# Mutating an antibody Fv against a MoaD/ThiS family protein

The target, a MoaD/ThiS family protein from Planctomycetota: MKMQDHVKTVLKNDSQPDLGCGTLVVNLFAGLAEVAGTRQIQLDWKSGTAEVLRIQLGQICPSIVKLLSLSAIAIEHEVVDDTMLVCEGAEVNVFPPVSGG

The starting Fv: VH: EVQLQQPGPVLVKPGPSVKISCKASGFTITDYAIHWVKQSHGKSLEWIGLVAPIYDVTYYNQQFKGKATLTVDTSSSTAYMDLNSLTSEDSAVYYCTRLDDLYDYFDVWGTGTTVTVSS VL: QIVLTQSPALMAASPGEKVTITCSVSSSVLTFWLHWYQQKSETSPKPWIYGASKLASGVPVRFSGSGSGTSYSLTISSMEAEDAATYYCQQLGSYPYTFGGGTKLEIK

Predicted structure:
């Protein structure tokens, strides 16, 4: 099963509320939460690429940097590459590599 | 078949420690976080903590810091919980359980170990 | 920590009755991290409903889950004798992870 298929299954019919201007709440799944010690990271954010988001998440939570580099970022339930623009208030979910099928 | 096997009931005296095993079969234990749960009187379920060997992470519920120590022996595919300084309040059923690596629910539960601390 | 309050603590239902069990959460939790487990006497809990509404493997379709935020429910559309068990809700949205106190469901 491809990562996008896993993401669609996890997020089916679910979404978080828009949390407002100038911020972003990033949801961490599975091992990311374990390494971070939290399920959510909130950060000041107007806009930027997913690459910049990865960098800033790593600055906020250094423990996840290595796993985050291997992890999929999903914006509005779609897995994106690092060039994708991420706007304030977007629904961001981050999934580490899966071991099972 | 995916399983987590725990020992049967144990009767122990107050004061010393007990170490409870949790043997994984049918999956690679190092690919998952193993959590531990205490069940008092067959009712209340309390999360003790987790060990995730793939990430070298161990995390404890504050209520169990200093009481429980969680480890994994990867060569034997066995997780362990050590309970120290036993009192009658430690009498309970203890479960190990596996956290699903995508959907974040406890998908496999151990068989449970009843610990009775006699006075 | 987040407290989950289940209601009722104990109930009985006749075969064929609709059963609804509720889980009230002291702080809002995303549905991704609200789960239900079934436990029968002398056995380990079993995953039952995950992500608030998704059925675990082998769970009969007469079961459903719903809710969001601070209010969640588990529903059995038509009670069967095998459904007699204790049901627990659980949140994994915030450490420490917590469970509801359970709802013991008996068959009349």
């Amino acid at each position: 099963m491809k990562m996008q298929d896993h993401v669609k299954t996890v997020l089916k019919n679910d979404s978080q509320p828009d949390l407002g201007c100038g911020t972003l709440v990033v949801n961490l799944f599975a091992g990311l939460a374990e390494v971070a010690g939290t399920r959510q990271i909130q950060l000041d954010w107007k806009s930027g690429t997913a690459e910049v988001l990865r960098i800033q998440l790593g600055q906020i939570c250094p423990s996840i940097v290595k796993l985050l580099s291997l992890s999929a970022i999903a914006i509005e339930h779609e897995v994106v590459d690092d060039t994708m623009l991420v706007c304030e208030g977007a629904e961001v979910n981050v999934f580490p590599p899966v071991s099972g099928g | 078949e995916v399983q987590l096997q725990q020992p049967g009931p144990v009767l122990v005296k107050p004061g010393p420690s007990v170490k409870i095993s949790c043997k994984a079969s049918g999956f690679t234990i190092t690919d998952y976080a193993i959590h531990w749960v205490k069940q008092s009187h067959g009712k209340s379920l309390e999360w003790i903590g987790l060990v995730a060997p793939i990430y070298d992470v161990t995390y404890y519920n504050q209520q169990f810091k200093g009481k429980a120590t969680l480890t994994v022996d990867t060569s034997s595919s066995t997780a362990y919980m050590d309970l120290n300084s036993l009192t009658s309040e430690d009498s309970a059923v203890y479960y190990c359980t596996r956290l699903d690596d995508l959907y974040d629910y406890f998908d496999v539960w151990g068989t449970g170990t009843t610990v009775t601390v006699s006075s | 920590q987040i407290v989950l309050t289940q209601s009722p603590a104990l109930m009985a239902a006749s075969p064929g009755e609709k059963v609804t069990i509720t889980c009230s959460v002291s702080s809002s939790v995303l549905t991704f991290w609200l789960h239900w487990y079934q436990q029968k006497s002398e056995t380990s809990p079993k995953p039952w409903i995950y992500g608030a509404s998704k059925l675990a493997s082998g769970v009969p379709v007469r079961f459903s889950g719903s809710g969001s935020g601070t209010s969640y429910s588990l529903t059995i559309s038509s009670m069967e004798a095998e459904d007699a068990a204790t049901y627990y809700c659980q949140q994994l949205g915030s450490y420490p992870y917590t469970f509801g106190g359970g709802t013991k469901l008996e068959i009349k």

The site combined a stretch from His6 to Asp14, the segment from Asn27 to Arg39, and the C-terminal tail, Val98 to Gly101. Below, binder residues carry HC (heavy chain) or LC (light chain), and unprefixed residues are the target's. Numbering is sequential along each chain. All structures and binding effects came from computation, not from measurement.

## HC Y55F

HC Tyr55, in CDR-H2, lay against Gly31, Val35 and Leu67. Replacing it with phenylalanine was predicted to diminish binding sharply. The mutant had no reliable pose. Since only the hydroxyl was removed, that group may matter, although the tyrosine's nonpolar contacts did not show why.

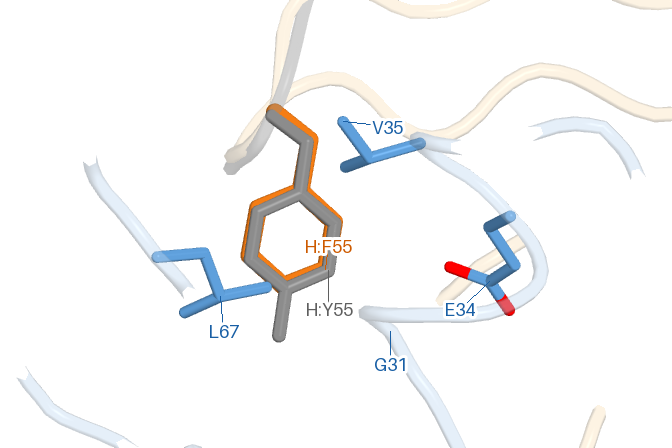
HC Y55F near Gly31, Val35 and Leu67, with the old side chain gray, the new one orange and target residues blue. Here and below, any dashes link polar atoms that lie close in one sampled model; the text goes by what most predictions agree on, which may be fewer bonds.

## LC F32T

In CDR-L1, LC Phe32 rested on Leu11, Asp14 and Phe29. Threonine here was predicted to boost binding, and the mutant became the incumbent. LC Thr32 touched Val10 and Phe29, hydrogen-bonded to the Val10 backbone and used its own backbone to bond with Asp14. A small polar residue probably let the loop reach partners that the ring could not.

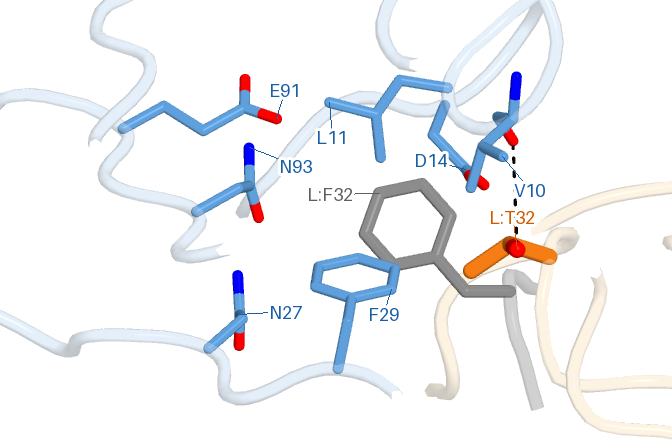
LC F32T among Val10, Leu11, Asp14 and Phe29.

## HC Y32Q and LC G93R

HC Tyr32 only grazed Gly101, and LC Gly93 likewise grazed Arg39. Together the mutations were predicted to be strongly deleterious. No dependable complex emerged. A new arginine beside Arg39 could bring crowding and charge repulsion, but neither mutation was tested alone.

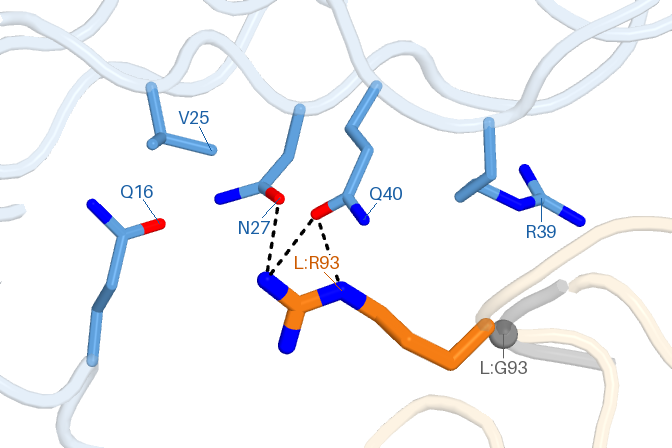
LC G93R with Asn27, Arg39 and Gln40.

## HC D101I and LC T32F

HC Asp101 hydrogen-bonded to the side chain and backbone of Ser99, while LC Thr32 bonded to Val10 and Asp14. This pair was predicted to diminish binding. The isoleucine merely brushed Ala30, Val98 and Ser99, and the restored phenylalanine touched Val10 and Phe29 without hydrogen bonds. Both positions had given up polar contacts, and either loss could have contributed.

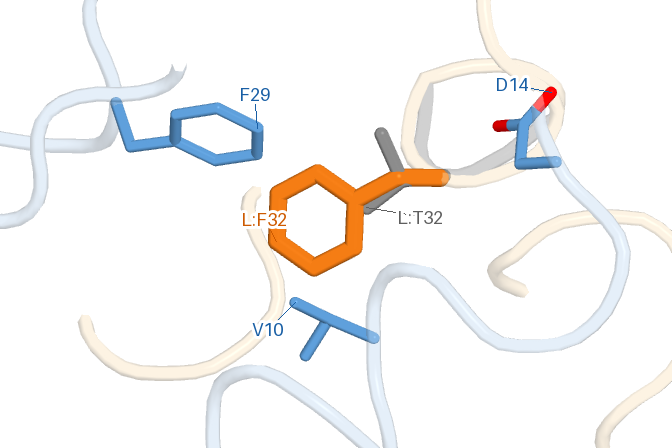
LC T32F beside Val10, Asp14 and Phe29.

## HC Y32M and LC L92V

HC Tyr32 sat at the fringe of Gly101, and the backbone of LC Leu92 hydrogen-bonded to Arg39. The combination was predicted to be beneficial and took over as incumbent. LC Val92 kept the backbone bond, and HC Met32 lightly touched Ser99 and Gly101. Elsewhere, HC Arg98 gained a bond to the Gly101 backbone, while LC Tyr95 lost one to that of Ala33. A better grip on the tail may have helped, though neither mutation could be credited separately.

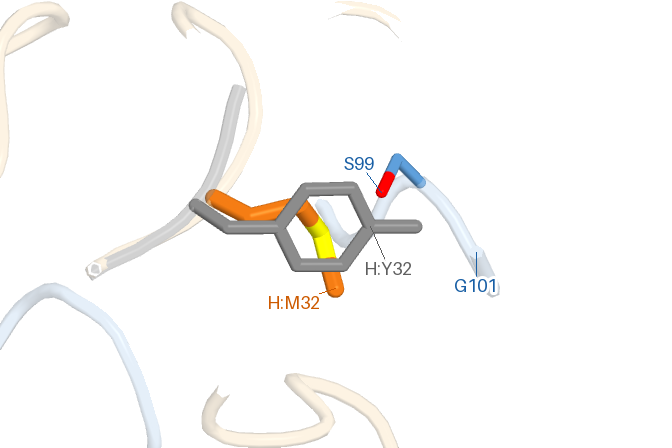
HC Y32M next to Ser99 and Gly101.

## HC D104H and LC L30A

HC Asp104 formed a salt bridge with Arg39 and a hydrogen bond to the Ala30 backbone; LC Leu30 leaned on Asp14. Binding was predicted to diminish greatly with these two mutations. The pose became uncertain. Histidine lacks the negative charge that suited Arg39, a plausible cause, though the shortened LC side chain may also have counted.

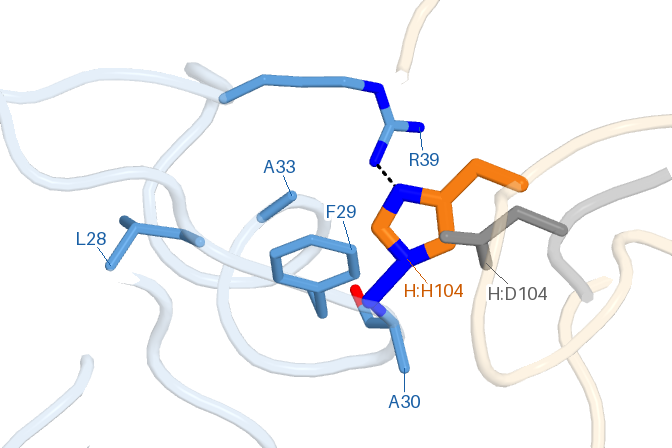
HC D104H with Phe29, Ala30 and Arg39.

## LC V92A

LC Val92 engaged Arg39 through its backbone. Trimming it to alanine was predicted to be highly deleterious. No convincing pose remained. Alanine can make the same backbone bond, so the contacts did not explain this; perhaps the bulk of leucine or valine held CDR-L3 in shape.

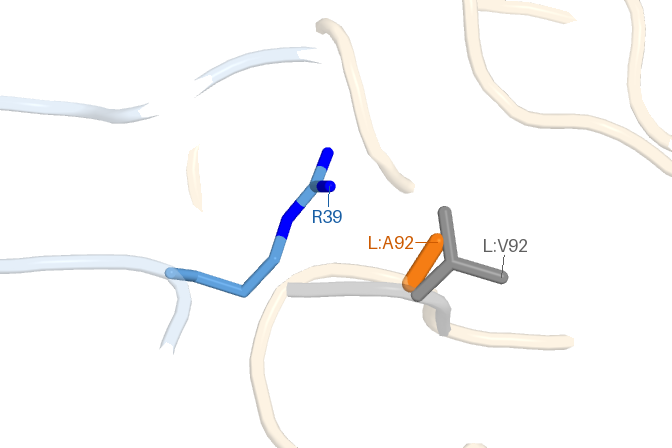
LC V92A beside Arg39.

## HC L99G and LC T32F

HC Leu99 made only glancing contact with Glu34, whereas LC Thr32 touched Val10 and Phe29 and bonded to Asp14 through its backbone. The double mutant was predicted to diminish binding severely. It could not be placed with confidence. Phenylalanine had already been the poorer choice at LC position 32, and glycine may also have loosened CDR-H3.

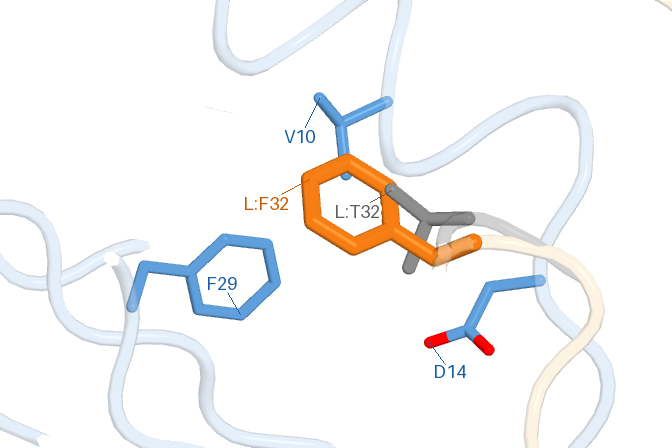
LC T32F with Val10, Asp14 and Phe29.

## HC D101L and LC Y97Q

HC Asp101 touched Val98 and hydrogen-bonded to Ser99 and Gly100, and LC Tyr97 bonded to Arg39. A strongly deleterious effect was predicted for the pair. The leucine scarcely reached Ala30, the glutamine made no consistent contact, and HC Arg98 lost its bond to Gly101. New contacts elsewhere with Glu34 and Gly37 apparently could not offset the polar losses at the tail and Arg39.

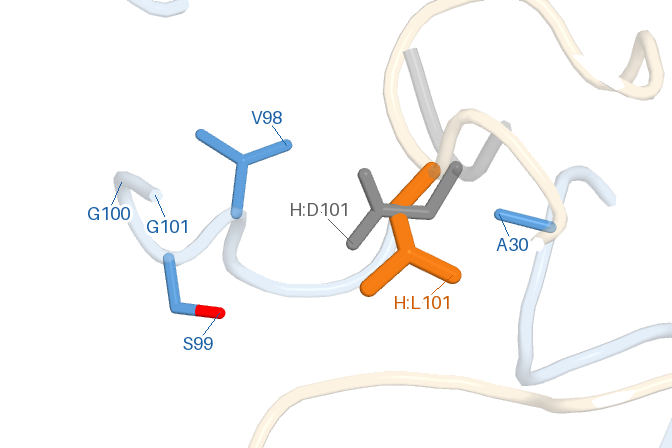
HC D101L near Ala30, Val98, Ser99 and Gly100.

## HC Y55D and LC L30K

HC Tyr55 still covered Gly31, Val35 and Leu67, and LC Leu30 adjoined Asp14. Introducing the two charges was predicted to diminish binding drastically. No trustworthy pose was found. Lysine might complement Asp14, but a short carboxylate seemed a poor match for the nonpolar patch under the tyrosine; their effects could not be separated.

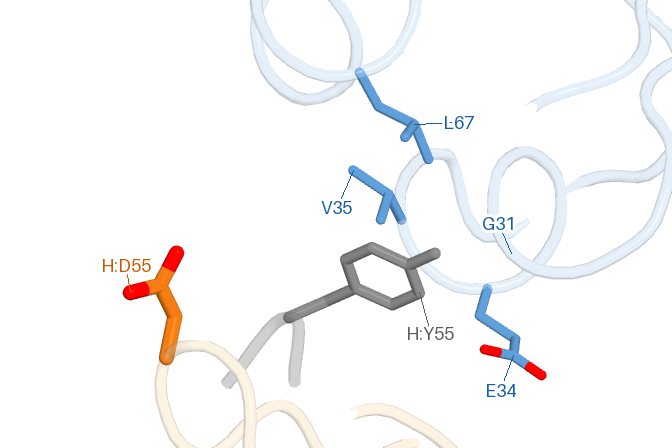
HC Y55D, overlaid on the earlier design's pose, with Gly31, Val35 and Leu67.

## HC D104V and LC G93W

HC Asp104 held Ala30 and Arg39, with LC Gly93 just within reach of the same arginine. These mutations were predicted to be very deleterious. The binding mode was left unresolved. Valine could supply neither of the aspartate's polar interactions, and tryptophan may not have fitted where glycine had been.

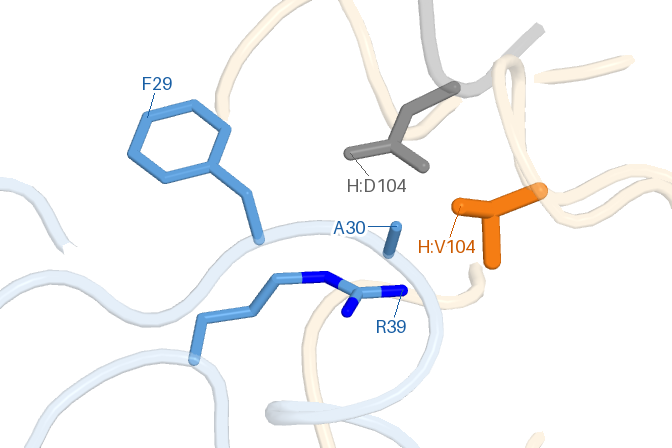
HC D104V alongside Phe29, Ala30 and Arg39.

## HC D104T and LC L30H

This mutant altered HC Asp104, the salt-bridge partner of Arg39, along with LC Leu30, which contacted Asp14. It was predicted to diminish binding steeply and gave no credible pose. Threonine is polar but uncharged. Its result, like those with histidine and valine, suggested a need for the carboxylate, although a second mutation accompanied each replacement.

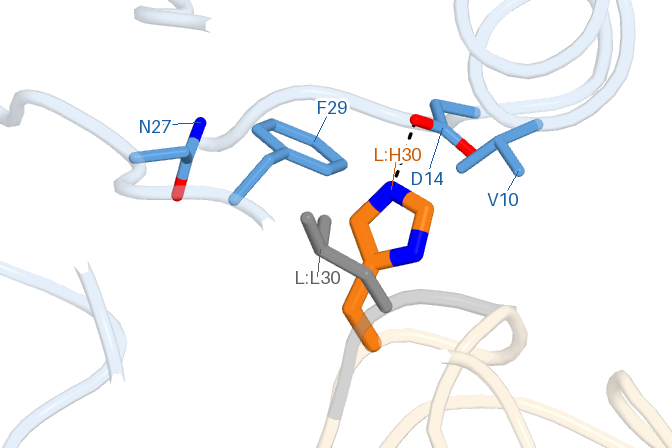
LC L30H with Val10, Asp14, Asn27 and Phe29.

## HC Y55E

Here glutamate alone replaced HC Tyr55 over Gly31, Val35 and Leu67. The mutation was predicted to be deleterious. Of the three contacts, only Val35 remained. Other HC residues gained contacts with Glu34, but HC Asp101 lost its bond to the Ser99 backbone. The patch seemed to prefer the whole tyrosine, ring and hydroxyl together; why glutamate cost less than phenylalanine was unclear.

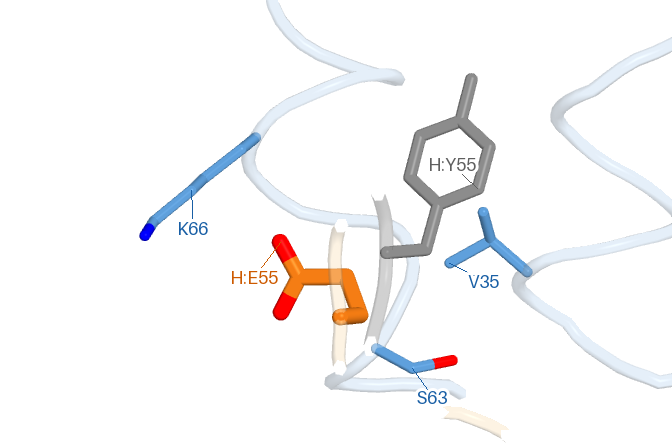
HC Y55E with Val35, Ser63 and Lys66, the old binder overlaid on the new pose.

## HC D31S and HC L99F

HC Asp31 by now had no persistent target contact, and HC Leu99 skimmed Glu34. The two mutations were predicted to boost binding, making this the incumbent. HC Ser31 lightly met Ser99, and HC Phe99 grazed Glu34 and Arg39. Nearby, HC Met32 settled against Gly101 and HC Asp101 against Ser99, though HC Arg98 lost its bond to Gly101. With such faint direct contacts, the gain may have come indirectly, from either mutation or both.

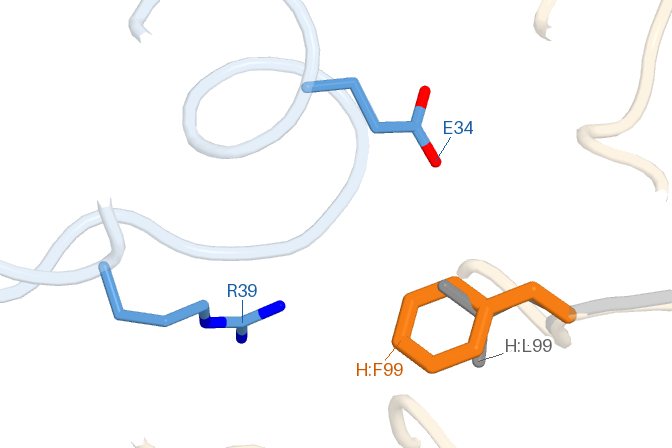
HC L99F near Glu34 and Arg39.

## HC A52N and LC W33Y

HC Ala52 hardly touched Glu34, while LC Trp33 spread across Asn27, Leu28, Phe29 and Arg39. The pair was predicted to diminish binding. Yet the asparagine hydrogen-bonded to Glu34, and the tyrosine bonded to Arg39 and the Leu28 backbone. The smaller ring no longer covered Asn27 and Leu28, so lost packing, or the cost of burying polar groups, may have outweighed the new bonds.

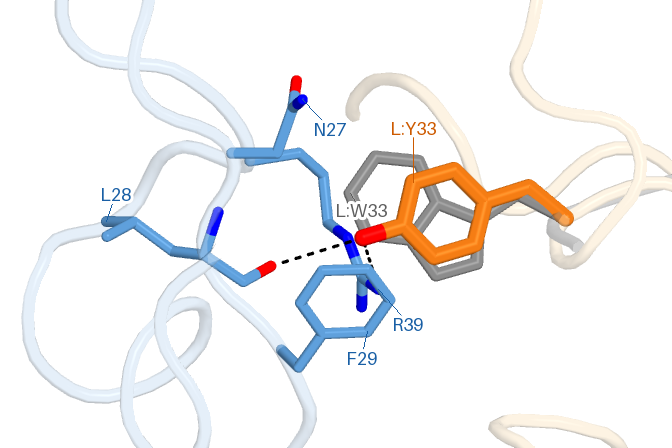
LC W33Y against Asn27, Leu28, Phe29 and Arg39.

## What the target wants from a binder

The best design carried HC D31S, Y32M and L99F with LC F32T and L92V. It had a confidently modelled interface and was predicted to bind far better than the starting Fv.

Its sequence: VH: EVQLQQPGPVLVKPGPSVKISCKASGFTITSMAIHWVKQSHGKSLEWIGLVAPIYDVTYYNQQFKGKATLTVDTSSSTAYMDLNSLTSEDSAVYYCTRFDDLYDYFDVWGTGTTVTVSS VL: QIVLTQSPALMAASPGEKVTITCSVSSSVLTTWLHWYQQKSETSPKPWIYGASKLASGVPVRFSGSGSGTSYSLTISSMEAEDAATYYCQQVGSYPYTFGGGTKLEIK

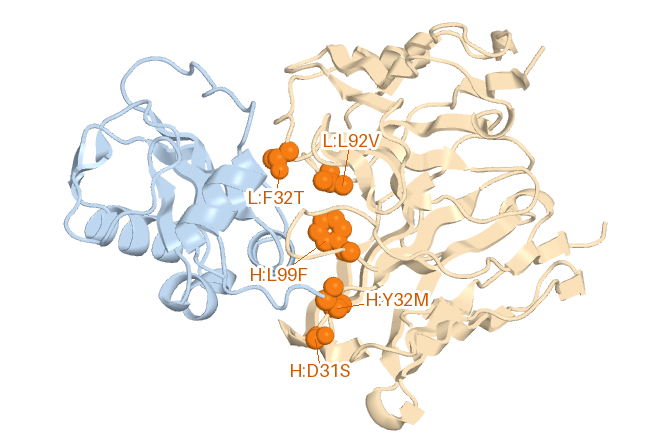
The whole final complex, target pale blue and binder pale orange, with mutated side chains as orange spheres.

The predictions favored polar partners for Arg39 and the tail. HC Asp104 supplied the salt bridge, LC Tyr97 and the LC Val92 backbone added hydrogen bonds to Arg39, and HC Asp101 bonded to Ser99 and Gly100. They also favored broad aromatics: tyrosine at HC position 55 over Gly31, Val35 and Leu67, and tryptophan at LC position 33 over Asn27 to Phe29. HC Leu102 and HC Tyr103, never varied, covered the helix around His6.

Single mutations gave the clearest guidance, favoring a small, polar threonine at LC position 32 beside Val10 and Asp14, and arguing against replacing HC Tyr55 or shrinking LC Val92 to alanine. Paired mutations argued, less conclusively, against removing either interfacial CDR-H3 carboxylate, enlarging LC Gly93, replacing LC Leu30 or putting glycine at HC position 99. Extra hydrogen bonds alone did not guarantee better predicted binding.